# Designing a minibinder against UbiE

The target is the ubiquinone/menaquinone biosynthesis C-methyltransferase UbiE.

Target sequence: MSETVSFGYEDVDVSEKTAMVGEVFSKVAAKYDLMNDVMSGGMHRLWKDRFVRRVKPQKGEAILDMAGGTGDIAFRMAPSGAEITVSDINQEMLDVGIERALERGIDPDEGSLVWSRQNAEELKFSSRSFDAYTIVFGIRNVTHIDKALKEAHRVLKYGGRFYCMEFSTTEWPGFKEIYDAYSHKVMPKMGGLVAQDEDSYRYLAESIRRFPPMPEFEAMIRDAGFARTKVEPIFGGAVAIHSGWKV

Starting binder: MFLSSSDSKGRILELLTQIKETLKELDEALDNGEDKEYIKALLRMFFHLMSKLGDVYERNDDFFDDFFR

All structures and outcomes here are computed predictions, and no binding has been measured.

## Around the target's Tyr182 and Phe175

What does L43H do to the starting binder? The mutant is predicted to bind far more tightly and becomes the running best. Leu43, on the binder's second helix, only leans against the target's Tyr182. Histidine keeps that contact, reaches Val38 and Met190, and hydrogen-bonds to Tyr182 and the Val38 backbone. The site seems to suit a ring that also offers polar atoms.

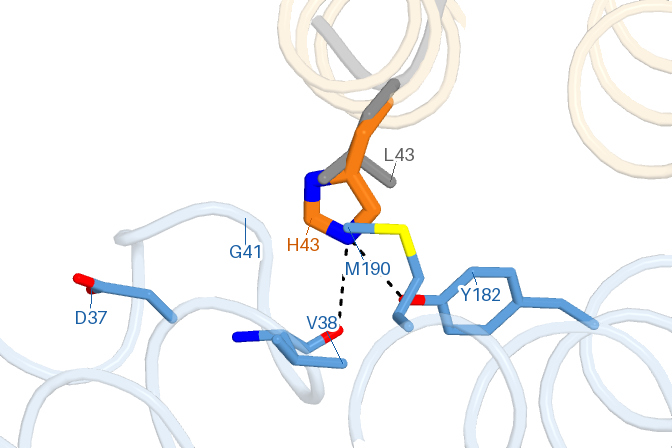
L43H near the target's Val38, Tyr182 and Met190, with the old side chain gray, the new one orange and target residues blue. These views use one predicted model apiece and draw its polar contacts as dashes; the description keeps to bonds found in a majority of the models.

How does F46M/F47Y fare? It is predicted to bind far more weakly and is dropped. Methionine at binder position 46 keeps the target's Tyr182 but loses Ile178. Tyr47 hydrogen-bonds to Tyr182 and the backbone of Asp37 and Val38, but gives up phenylalanine's contacts with the target's Met39, Ser40 and Met43. The new bonds apparently cannot repay the lost packing, though either edit could be responsible.

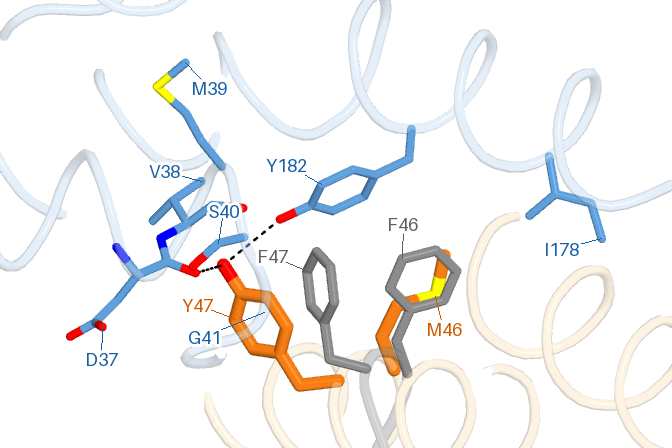
F46M/F47Y beside the target's Asp37 to Gly41, Ile178 and Tyr182.

What about M50Y? The predicted effect is negative, so the binder keeps Met50, which lies against the target's Phe175, Ile178 and Tyr179. Tyrosine adds Trp172 and Phe235, with a hydrogen bond to the latter's backbone, but leaves Ile178. A flexible chain may fit this hydrophobic patch better than a rigid ring.

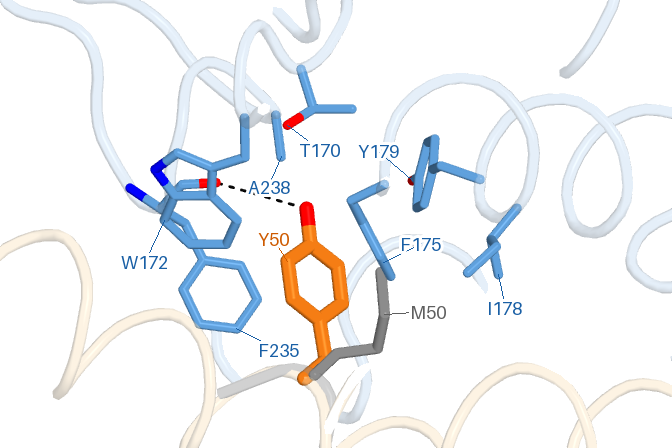
M50Y among the target's Trp172, Phe175, Ile178, Tyr179 and Phe235.

## Along the target's Glu177 to Val194

Does D31E/K40E matter? It is predicted to be harmless, and the running best stands. Glu31, on the binder's first helix, preserves aspartate's salt bridge to the target's Lys189. Binder position 40 only grazes Val194 with either charge.

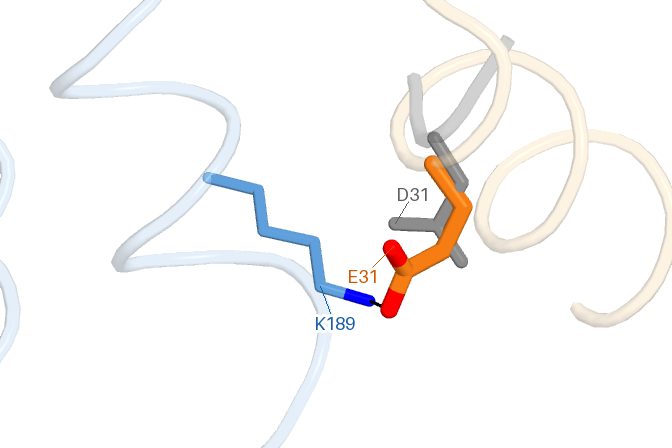
D31E facing the target's Lys189.

What happens with K20I? Predicted binding is essentially unchanged, and the edit is not kept. Isoleucine rests on the target's Ile178, as lysine does, so hydrophobicity alone seems to add little here.

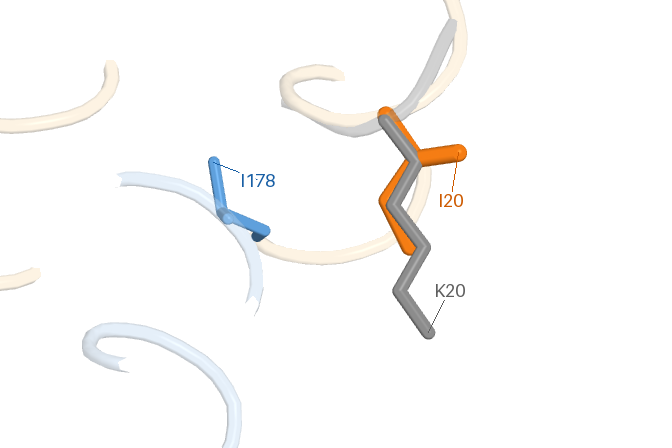
K20I next to the target's Ile178.

And with K20W/K40F? This mutant is predicted to improve binding and becomes the running best. The binder's Trp20 extends beyond the target's Ile178 to Glu177 and Ala181, while Phe40 turns a glancing touch into contact with Met190, Leu193 and Val194. Both rings plausibly bury more surface than lysine does, but their shares of the gain cannot be separated.

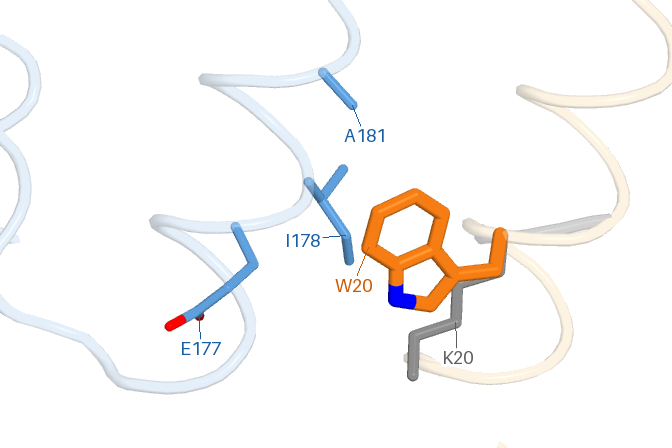
K20W alongside the target's Glu177, Ile178 and Ala181.

## The binder's ends and the central face

Does S5L/F63I make a difference? The predicted effect is neutral, and the pair is set aside. Neither binder position has a lasting contact with the target before or after, which probably explains the result.

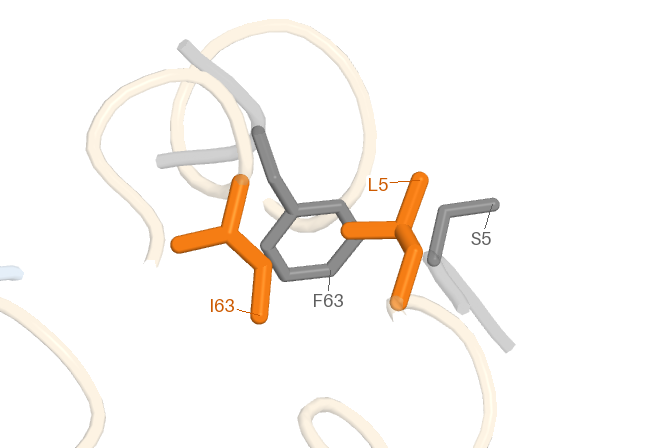
S5L/F63I, with no target residue near enough to show.

What comes of S5L/I19A/L30I/G54A? It is predicted to be helpful, and all four edits enter the running best. In the binder, Leu5 stays off the interface and Ala19 retains the contact with the target's Ile178. Ile30 keeps Lys189 and Met190 but loses Val186 and Leu193. Where Gly54 merely brushes the target's Trp172, alanine nestles against Trp172, Phe175 and Phe235. Its methyl group may fill a gap and steady the helix, although no mutant tests it alone.

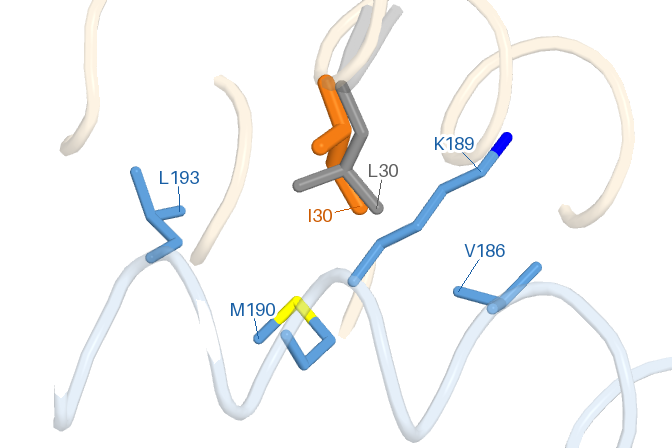
L30I near the target's Val186, Lys189, Met190 and Leu193.

How does D27E/F47T/S51W/D61M compare? It is predicted to impair binding severely and is discarded. The binder's Phe47 spans the target's Met39 to Gly41, Met43, Tyr179, Tyr182 and Phe235, whereas threonine reaches only Gly41. Glu27 keeps the salt bridge to the target's Lys189 but loses that to Lys185, and the binder's Trp51 and Met61 remain marginal. An emptied pocket is a likely cause, though not an isolated one.

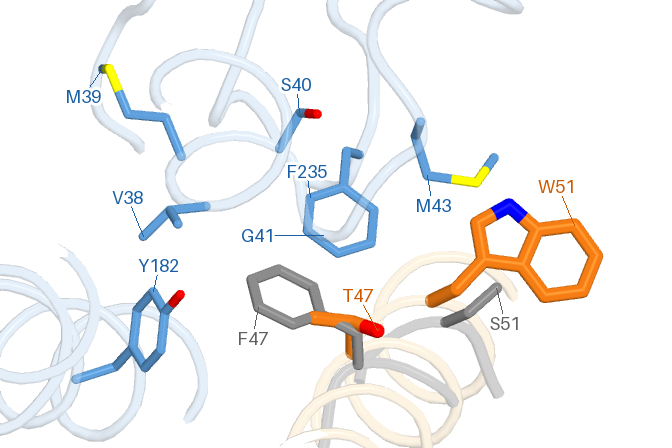
F47T/S51W by the target's Val38 to Gly41, Met43, Tyr182 and Phe235.

## The rim of the interface

What does F68Y bring? The mutant is predicted to bind about as tightly, so the binder keeps Phe68. Both rings sit against the target's Pro173, and tyrosine adds a hydrogen bond to the Glu171 backbone. Such a bond may gain little where water can compete.

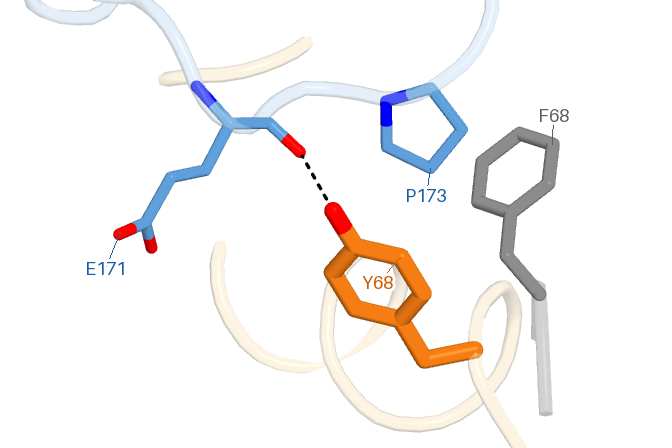
F68Y beside the target's Glu171 and Pro173.

Does F40W/Y57F shift anything? The predicted effect is negligible, and neither edit is retained. The binder's Trp40 adds the target's Leu34 and Val38 to Met190 and Val194. Phe57 keeps Trp172 but loses tyrosine's contact with Phe175 and its hydrogen bond to the Pro173 backbone. The changes may cancel, or both may be minor.

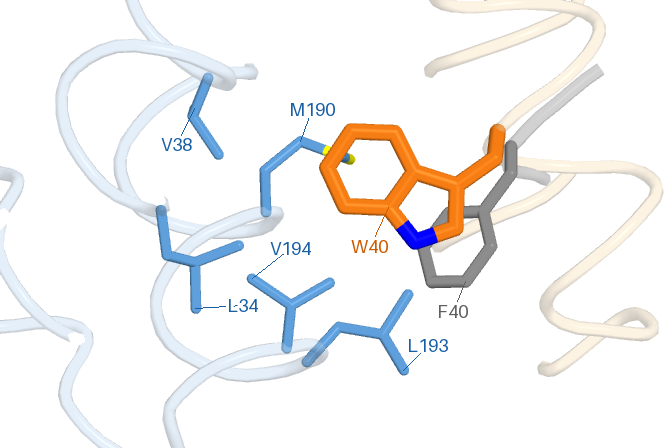
F40W among the target's Leu34, Val38, Met190, Leu193 and Val194.

What follows from D31N? It is predicted to be harmless, leaving the running best as it is. The binder's salt bridge to the target's Lys189 becomes a hydrogen bond, suggesting that a neutral polar partner suffices.

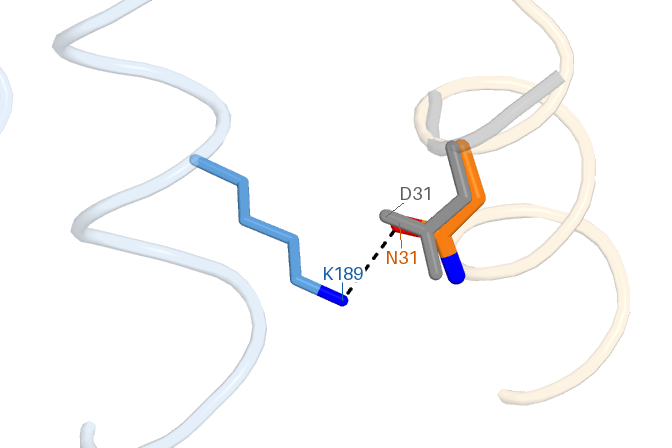
D31N facing the target's Lys189.

## The aromatic patch and the opposing helix

How does F47W/A54L turn out? The predicted effect is strongly negative, and the pair is dropped. The binder's Trp47 keeps most of phenylalanine's partners but loses the target's Met39, while Leu54 keeps Trp172 and Phe235 but loses Phe175. These modest changes do not explain so large a fall, though extra bulk at either site may strain the fit.

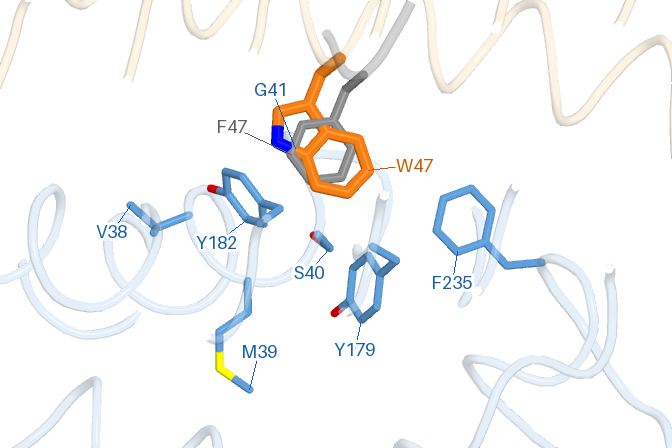
F47W amid the target's Val38 to Gly41, Tyr179, Tyr182 and Phe235.

What about W20N/D27Q/I30E/F46M? This mutant is predicted to bind much more weakly and is not kept. The model cannot place it reliably, so its contacts are unknown. The edits remove the binder's tryptophan near the target's Ile178, its charge opposite Lys185 and Lys189, its hydrophobic side chain at Met190 and a ring beside Tyr182. Any of these losses could contribute.

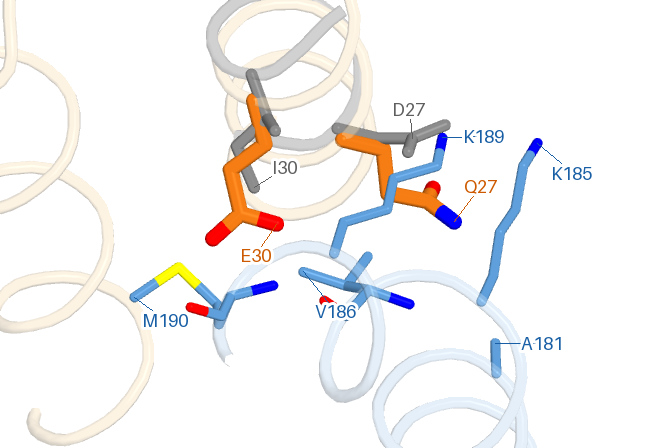
D27Q/I30E, overlaid on the earlier design's pose, near the target's Lys185, Val186, Lys189 and Met190.

## The target's Trp172 loop and its neighbors

Does M1L/Y57H change the picture? Predicted binding stays about level, and the running best remains. Binder position 1 has no stable contact either way. His57 still meets the target's Trp172 without tyrosine's Phe175 contact or Pro173 hydrogen bond, so those again look dispensable.

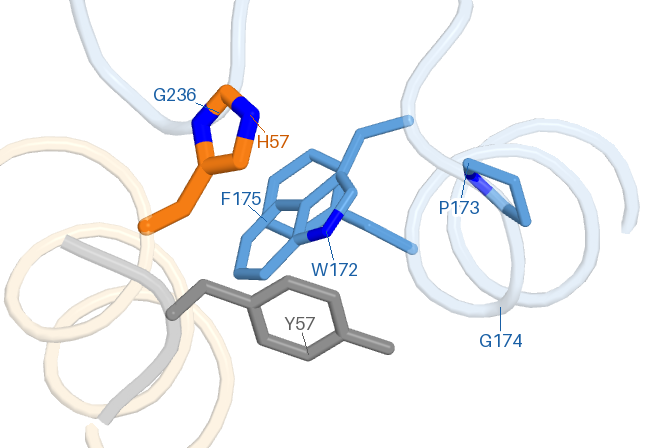
Y57H by the target's Trp172, Pro173 and Phe175.

What is the effect of F47Q/F68L? It is predicted to be very harmful, and the edits are left behind. The binder's Gln47, like threonine earlier, retains only the target's Gly41, and Leu68 loosens the contact with Pro173. Losing the widely engaged Phe47 is probably the greater cost, but the edits are not tested apart.

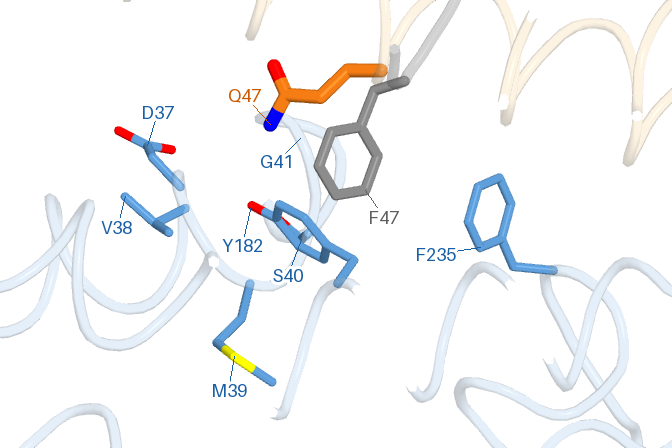
F47Q near the target's Asp37 to Gly41, Tyr182 and Phe235.

Where does D31K/K36Q/L53Q/Y57K land? It is predicted to impair binding and is not adopted. The binder's Lys31 loses touch with the target's Lys189, perhaps through charge repulsion, while Gln36 still meets Leu193. Gln53 largely gives up leucine's contact with Phe175, and Lys57 keeps only Trp172. Thinner hydrophobic cover over the target's Phe175 may also contribute.

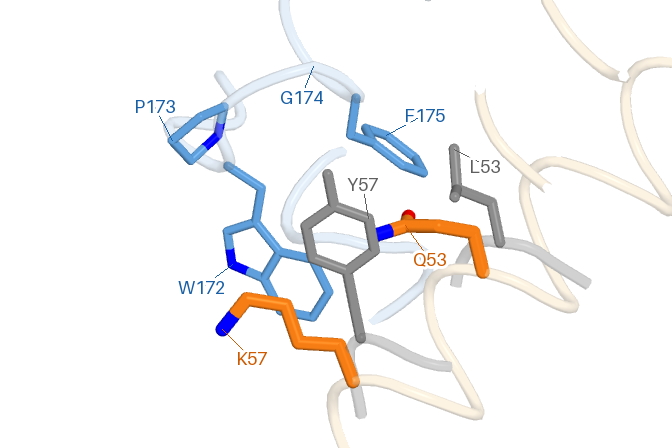
L53Q/Y57K beside the target's Trp172 to Phe175.

What does E58S/D61T do? It is predicted to leave binding much the same and is not carried forward. The binder's Ser58 only skims the target's Trp172, which glutamate lies against, and Thr61 loses aspartate's faint contact with it. These contacts appear to matter little.

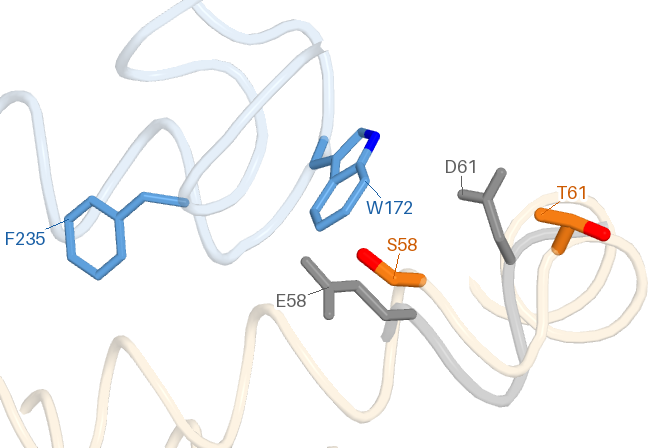
E58S/D61T near the target's Trp172 and Phe235.

## What UbiE asks of a binder

The best design overall carries S5L/I19A/K20W/L30I/K40F/L43H/G54A. It is predicted to bind far more tightly than the starting binder, with a confidently modelled interface.

Final binder: MFLSLSDSKGRILELLTQAWETLKELDEAIDNGEDKEYIFALHRMFFHLMSKLADVYERNDDFFDDFFR

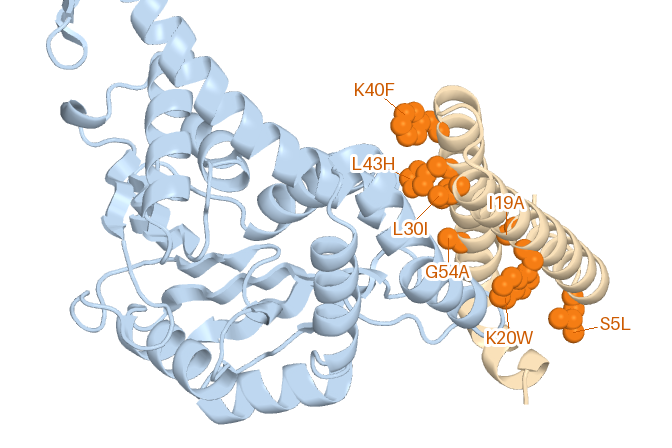
The final complex, with the target pale blue, the binder pale orange and side chains that differ from the start as orange spheres.

The predictions favor a hydrophobic face with a well-placed polar anchor. The clearest gain comes from the binder's His43, hydrogen-bonded to the target's Tyr182. Nearby they favor phenylalanine at binder positions 46 and 47, flexible methionine at 50, leucine at 53 and a small alanine at 54. Large aromatics at binder positions 20 and 40 cover the target's Ile178 and Met190, with hydrophobic Ile30 also against Met190. Aspartate at binder position 27 suits the target's Lys185 and Lys189, while 31 accepts an acid or asparagine. Binder positions 5, 58, 61 and 63 appear tolerant, and 57 accepts several rings.

The predictions argue against tyrosine at binder position 50 and, above all, against replacing Phe47: every mutant that does so fares far worse, though each carries other edits too. With the same caveat, they discourage methionine at 46, bulk at 54, a positive charge at 31 and polar replacements at 30 or 53. An added hydrogen bond does not by itself assure a predicted gain, particularly when it comes with lost packing.